The target was a DUF7742 domain-containing protein from Rhodobacterales.

Target sequence: MRPVQLADLEIAARVVAAQPAPARRAMVKLLCDQADMADIYRLGCGLAHPKFGTGTLMSAAMKHPQPVKPATSEPAFLTSLALLCAHLGGITPVDM

Starting nanobody, numbered sequentially along the chain: EVQLVESGGGLVQAGGSLRLSCVASGITISDRRIAWYRQPPGNERDWVATISETVTIYADSVKGRFTVSRDNAKNTLYLQMNSLEPEDTATYYCWDYKLKIWGQGTLVTVSS

Modelled complex:
């Protein structure tokens, strides 16, 4: 994927937090995979991918249903943000 | 050392089929994003297809004719090429997105 900015993490964490708790790790993997695949598509043919976006995490996340904005202190949002950061950093988080 | 080794290239008639292999060592391909590229004689490398854990994407020029698959037990990626055209003549490479490494390539020649 293209370099991750704070706004990417916020938008993606809202999409992840909208999932049931058992499905959040899978959603993190899916969004990151879609962003990577869109980046390869852009590098290969110079176009945005119609399903996966422009190669940013934000653009991939924006292809999914957008939830009502949770507060930044909301436990589901904070947990989802932690899962994203752990995945991007290549570490296995403590059970959440 | 991480290596990608392509094989299965050769001479084939237009309308024919060929299956290429990309054998990986030093990495496990099951969760990797690995692409096929091709370089026609005298031209730049062109993207062909990419497989990930969840999805496969194709260049418009090969959709419906080429299929990427993987055999995790053999740590091998395949490119099945059907309905081959003279324009498909190229050296075919596999490429790992994470490490930015290339294989050595395998030559495919499609005769009219």
């Amino acid at each position: 994927m293209r370099p991750v900015q704070l706004a990417d993490l916020e938008i993606a964490a809202r999409v992840v937090a909208a999932q049931p708790a058992p499905a959040r790790r899978a959603m993190v993997k899916l969004l990151c995979d879609q962003a990577d695949m869109a980046d390869i598509y852009r590098l290969g043919c110079g176009l945005a991918h119609p399903k996966f976006g422009t190669g940013t995490l934000m653009s991939a996340a924006m292809k999914h249903p957008q939830p009502v904005k949770p507060a930044t202190s909301e436990p589901a949002f904070l947990t989802s943000l932690a899962l994203l950061c752990a995945h991007l950093g290549g570490i296995t988080p403590v059970d959440m | 050392e991480v290596q990608l080794v392509e094989s299965g290239g050769g001479l084939v008639q237009a309308g024919g089929s060929l299956r290429l292999s990309c054998v990986a060592s030093g990495i496990t391909i099951s969760d990797r994003r690995i692409a096929w590229y091709r370089q026609p004689p005298g031209n730049e490398r062109d993207w062909v297809a990419t497989i990930s854990e969840t999805v496969t994407i194709y260049a418009d020029s090969v959709k419906g004719r080429f299929t990427v698959s993987r055999d995790n037990a053999k740590n091998t990626l395949y490119l099945q090429m059907n309905s081959l055209e003279p324009e498909d003549t190229a050296t075919y490479y596999c490429w790992d997105y994470k490490l930015k490494i290339w294989g050595q390539g395998t030559l495919v020649t499609v005769s009219s």

Every structure and effect reported here was computed, not measured.

In the first trial, with valine in place of Thr50 in the binder's CDR2, predicted affinity rose above that of the starting design. Both residues packed against the target's helical Met37 and Ile40. Valine has a methyl where threonine has a hydroxyl, which probably suited these nonpolar neighbors. The mutation was kept, although binder Thr54 lost its hydrogen bond to target Asp33.

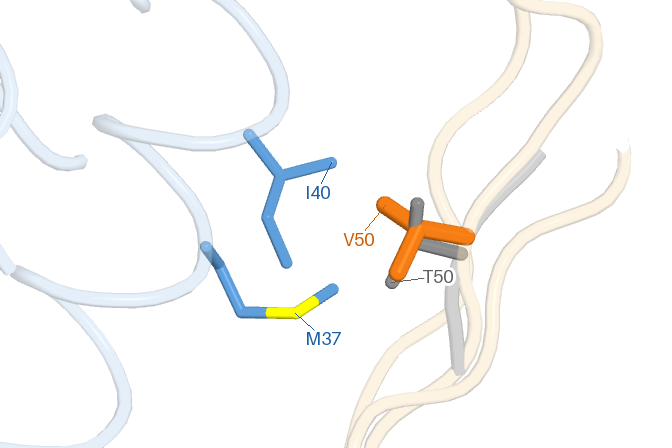
Valine in place of Thr50, with the old side chain gray, the new one orange, and target Met37 and Ile40 blue. These views use one predicted model apiece and draw its polar contacts as dashes; the discussion ignores those that don't recur across predictions.

Against the best design so far, a CDR2 variant with serine in place of Glu53, isoleucine in place of Val55 and leucine in place of Ile57 won on predicted affinity. Position 53 gave up a salt bridge to target Lys29 and only grazed Asp33. Ile55 added target Asp33 and Gln34 to valine's contacts with Met37 and Phe52, while Leu57 added Phe52 to isoleucine's contacts with Met37, Tyr41 and His49. Binder Thr54 regained its hydrogen bond. Broader packing may have helped, but no mutation could be credited alone. All three were carried forward.

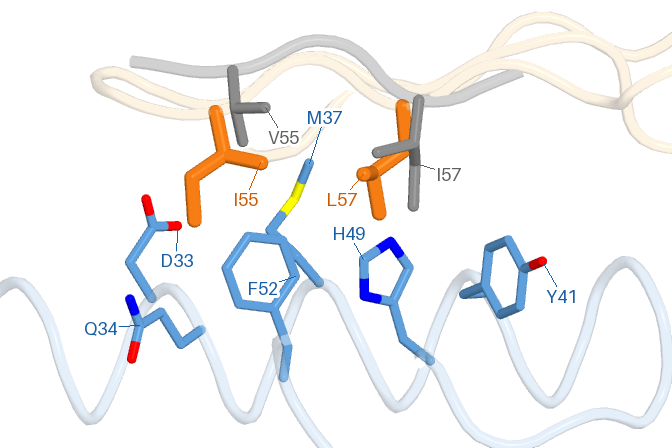
Leucine in place of Ile57 and isoleucine in place of Val55, with target Asp33, Gln34, Met37, Tyr41, His49 and Phe52.

Introducing lysine in place of Arg33 in CDR1, threonine in place of Val50 and serine in place of Thr54 gave much looser predicted binding. Lysine kept the salt bridges to target Asp33 and Asp36 but lost arginine's packing on Met37 and Ile40. The other two positions kept their partners, and binder Ser53 gained a hydrogen bond to target Lys29. These modest shifts did not fully explain the drop, and the variant was set aside.

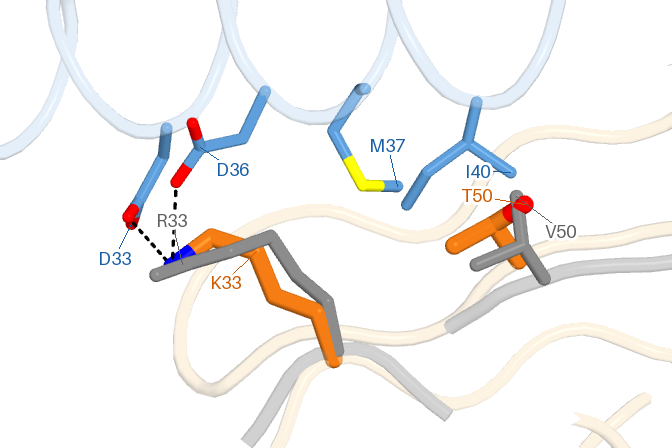
Lysine in place of Arg33 and threonine in place of Val50, with target Asp33, Asp36, Met37 and Ile40.

Aspartate in place of Tyr97, in CDR3, made the nanobody a poorer predicted binder than the best design so far. Tyrosine had packed on target Asp36, Asp39 and Ile40 and formed hydrogen bonds to Asp39 and the Met1 backbone. Aspartate kept only Ile40 and brought a negative charge close to Asp36, probably causing repulsion. Binder Trp47, in the framework, gained packing on Ile40, but tyrosine stayed.

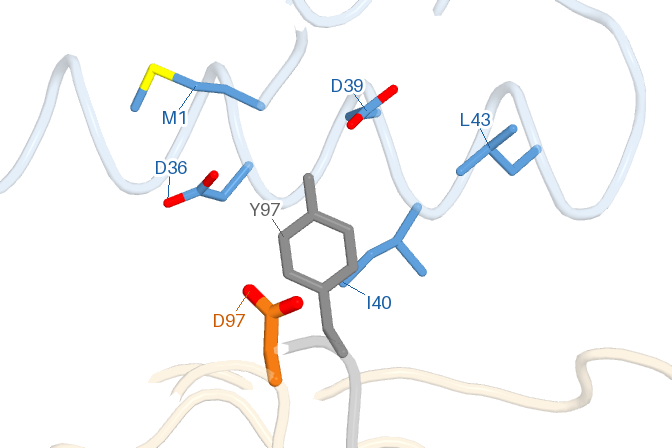
Aspartate in place of Tyr97, with target Met1, Asp36, Asp39, Ile40 and Leu43.

With proline in place of Tyr97, modelled affinity fell sharply. Proline only brushed target Ile40 and had no polar side chain to replace tyrosine's hydrogen bonds. Its ring may also have constrained the loop. Binder Trp47 again picked up Ile40, evidently without making up the loss.

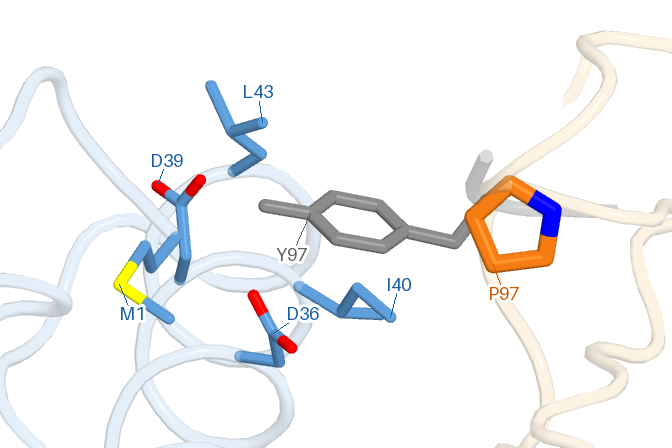
Proline in place of Tyr97, with target Met1, Asp36, Asp39, Ile40 and Leu43.

The variant with methionine in place of Arg33, asparagine in place of Ile51 and arginine in place of Ser52 lost heavily on predicted affinity. Methionine packed along the target helix but could not replace the salt bridges to Asp33 and Asp36. Arg52 traded serine's hydrogen bond to target Asp33 and packing on Met37 for a salt bridge to Asp33, but lay near the like-charged Lys29. Position 51 stayed marginal. Elsewhere in the binder, Thr54 lost its hydrogen bond, Ile55 lost target Gln34, Trp47 gained Ile40, and Tyr97 switched a hydrogen bond from Asp39 to Asp36. The disturbed polar network was a plausible cause.

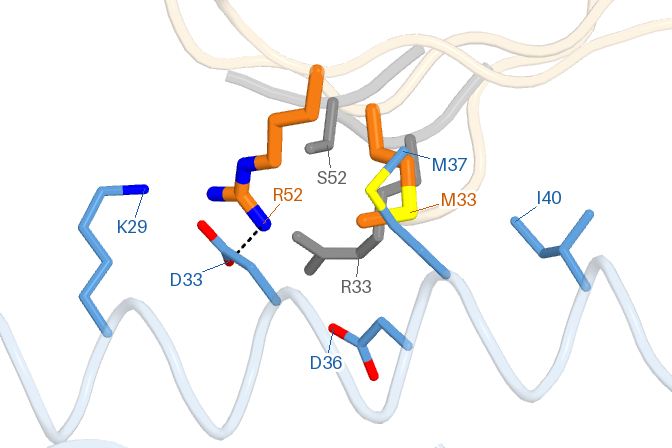
Methionine in place of Arg33 and arginine in place of Ser52, with target Lys29, Asp33, Asp36, Met37 and Ile40.

Putting glycine in place of Tyr97 led to far looser predicted binding. The complex could not be modelled with confidence, so there were no new contacts to read. Removing the side chain presumably left target Asp39 and its neighbors without their CDR3 partner.

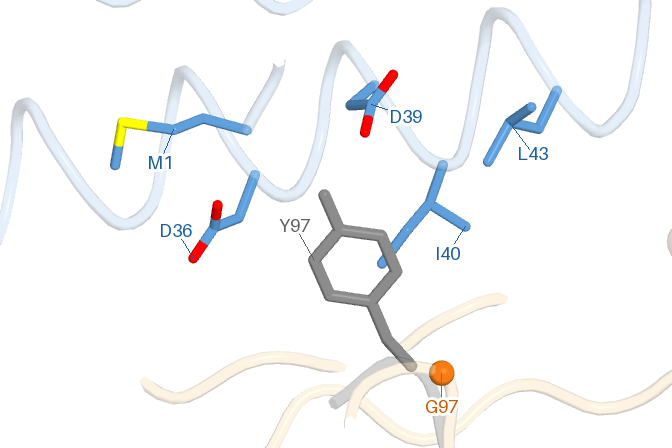
Glycine in place of Tyr97, overlaid on the earlier design's pose, with target Met1, Asp36, Asp39, Ile40 and Leu43.

Relative to the best design so far, arginine in place of Tyr97 made a better predicted binder. It gave up tyrosine's hydrogen bond to target Met1 but formed salt bridges with Asp36 and Asp39 while still packing on Asp36 and Ile40. Binder Trp47 also gained Ile40. A long, positively charged side chain appeared to suit this acidic stretch of helix, consistent with the earlier loss from aspartate. Arg97 was kept.

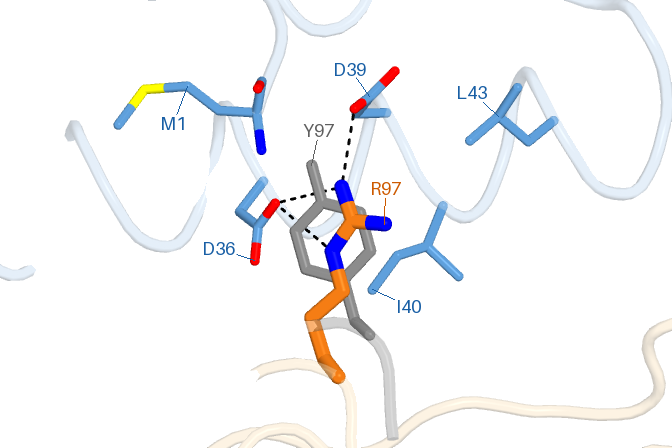
Arginine in place of Tyr97, with target Met1, Asp36, Asp39, Ile40 and Leu43.

Predicted affinity dropped steeply with tyrosine in place of Arg33, phenylalanine in place of Ser52 and tyrosine in place of Ile55. No reliable binding arrangement emerged. The mutations removed the charge and the hydroxyl that had engaged target Asp33, and three aromatic rings may have crowded the space around Met37, though their effects could not be separated.

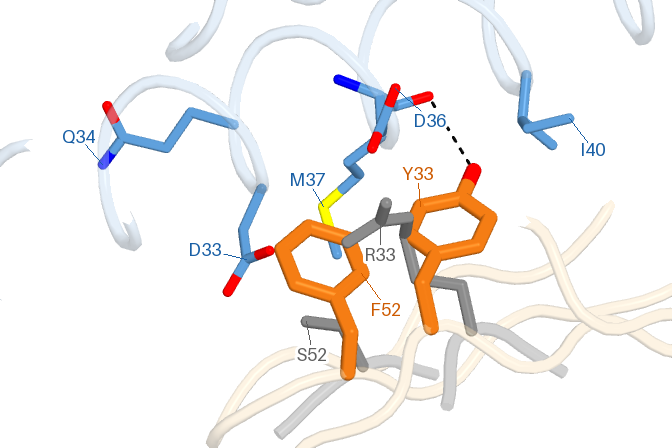
Tyrosine in place of Arg33 and phenylalanine in place of Ser52, with target Asp33, Gln34, Asp36, Met37 and Ile40.

Alanine in place of Val50 roughly tied the best design so far on predicted affinity. It made only slight contact with target Met37 and Ile40, where valine had packed. This suggested that valine's earlier advantage owed more to removing threonine's hydroxyl than to filling space. Valine was retained.

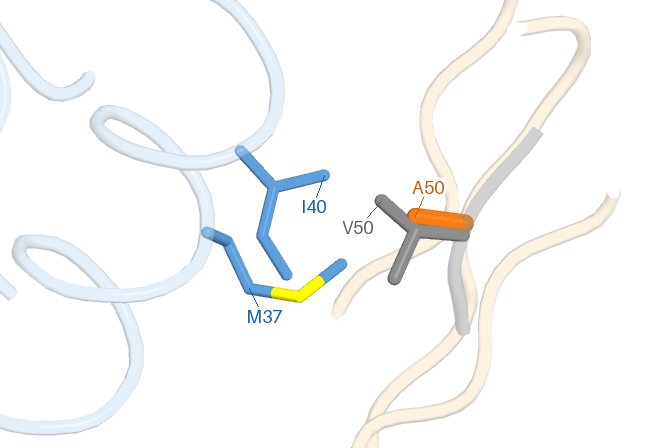
Alanine in place of Val50, with target Met37 and Ile40.

Introducing isoleucine in place of Ser52 loosened predicted binding greatly. Serine had hydrogen-bonded to target Asp33 while lying against Met37, whereas the variant had no dependable placement on the target. This single mutation suggested that the site needed a small size, a hydroxyl or both, in keeping with the variants that carried arginine or phenylalanine there.

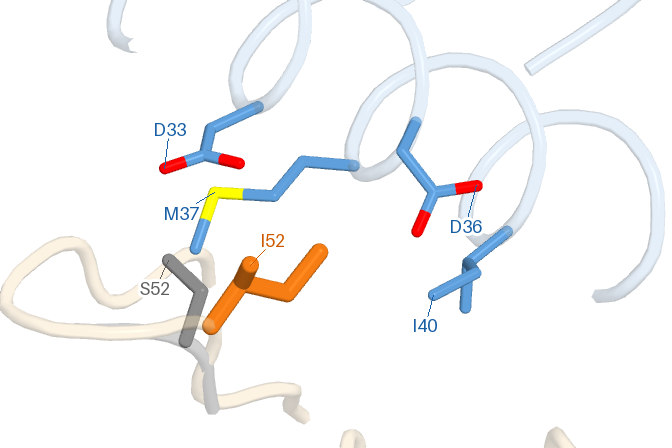
Isoleucine in place of Ser52, with target Asp33, Asp36, Met37 and Ile40.

Methionine in place of Arg97 made the nanobody a far poorer predicted binder, with an uncertain bound structure. Methionine is long and flexible too, but cannot form arginine's salt bridges to target Asp36 and Asp39. Since uncharged tyrosine had been workable, the site seemed to need a long side chain with a polar tip, preferably a positive one.

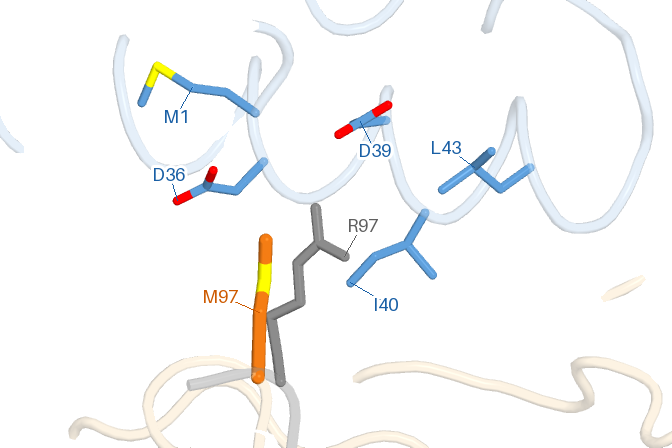
Methionine in place of Arg97, with target Met1, Asp36, Asp39, Ile40 and Leu43.

With threonine in place of Val50, valine in place of Ile55 and tyrosine in place of Arg97, computed affinity fell a long way. Thr50 kept valine's contacts, Val55 lost target Gln34, and Tyr97 packed only on Ile40, with neither arginine's salt bridges nor its own earlier hydrogen bonds. The size of the loss fitted with undoing several earlier mutations at once.

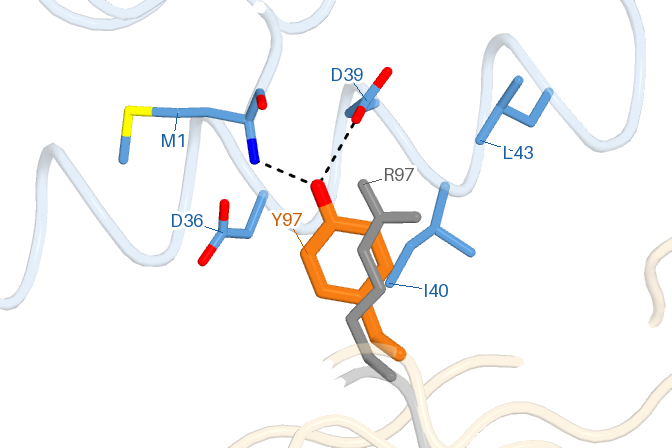
Tyrosine in place of Arg97, with target Met1, Asp36, Asp39, Ile40 and Leu43.

Against the best design so far, the variant with glutamate in place of Arg33, threonine in place of Ser52 and isoleucine in place of Thr54 lost by a wide margin on predicted affinity. Its position on the target was unresolved. All three original residues had bonded to target Asp33. Glutamate would be expected to repel it and Asp36, isoleucine offered no hydroxyl, and threonine added bulk, but none was tested alone.

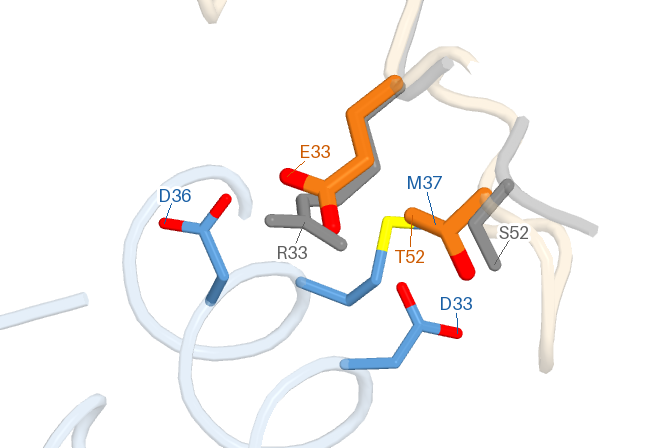
Glutamate in place of Arg33 and threonine in place of Ser52, overlaid on the earlier design's pose, with target Asp33, Asp36 and Met37.

Putting tryptophan in place of Ile55, methionine in place of Leu57 and histidine in place of Arg97 gave much weaker predicted binding and no trustworthy model of the complex. Histidine, shorter and mostly neutral, was unlikely to reproduce the salt bridges to target Asp36 and Asp39. The other mutations may have upset packing around target Met37 and Phe52.

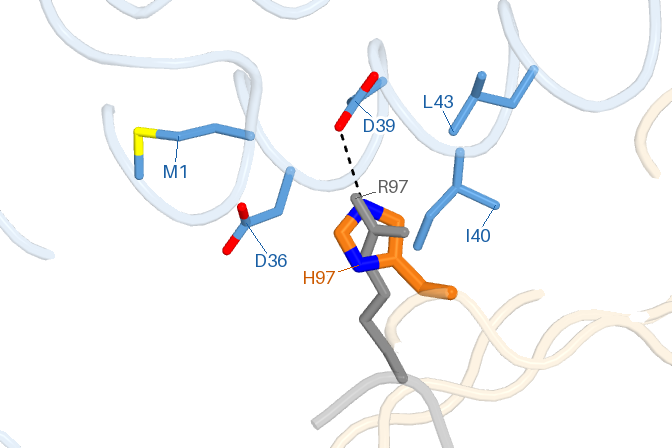
Histidine in place of Arg97, with target Met1, Asp36, Asp39, Ile40 and Leu43.

Valine in place of Ile51 left the nanobody an about equivalent predicted binder. Both residues only skimmed target Met37, so losing a carbon probably changed little at the interface. Isoleucine stayed.

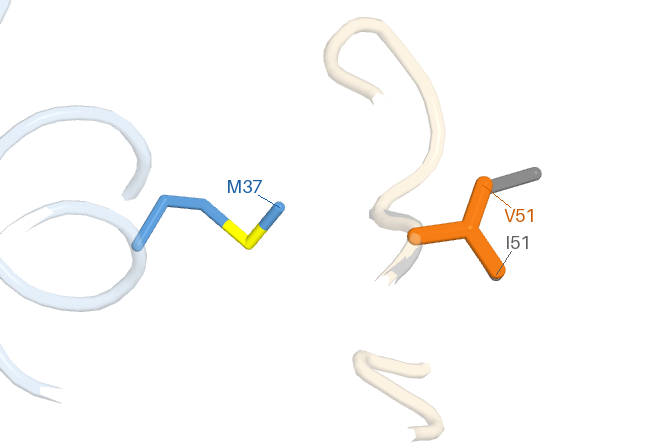
Valine in place of Ile51, with target Met37.

The best design overall carried Val50, Ser53, Ile55, Leu57 and Arg97. It was predicted to bind far better than the starting nanobody, with a confidently modelled interface.

Final sequence: EVQLVESGGGLVQAGGSLRLSCVASGITISDRRIAWYRQPPGNERDWVAVISSTITLYADSVKGRFTVSRDNAKNTLYLQMNSLEPEDTATYYCWDRKLKIWGQGTLVTVSS

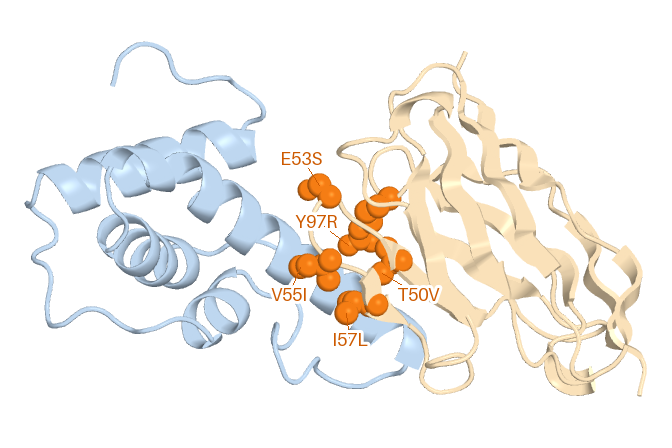
The final complex, with the target pale blue, the binder pale orange and the side chains that differ from the start as orange spheres.

The predictions favored a binder that matched both the acidic and the nonpolar sides of one target helix. On the acidic side, binder Arg33 bridged target Asp33 and Asp36, Arg97 bridged Asp36 and Asp39, and the hydroxyls of Ser52 and Thr54 bonded to Asp33. On the nonpolar side, binder Trp47 covered target Ile40, Tyr41 and Gly44, position 50 suited valine or alanine beside Met37 and Ile40, and the aliphatic Ile55 and Leu57 packed on Met37 and the loop residue Phe52.

The predictions argued against threonine at binder position 50, a bulky residue at 52, and an acidic, very short or purely nonpolar residue at 97. They also favored leaving Arg33 in place, although it was only ever replaced alongside other mutations.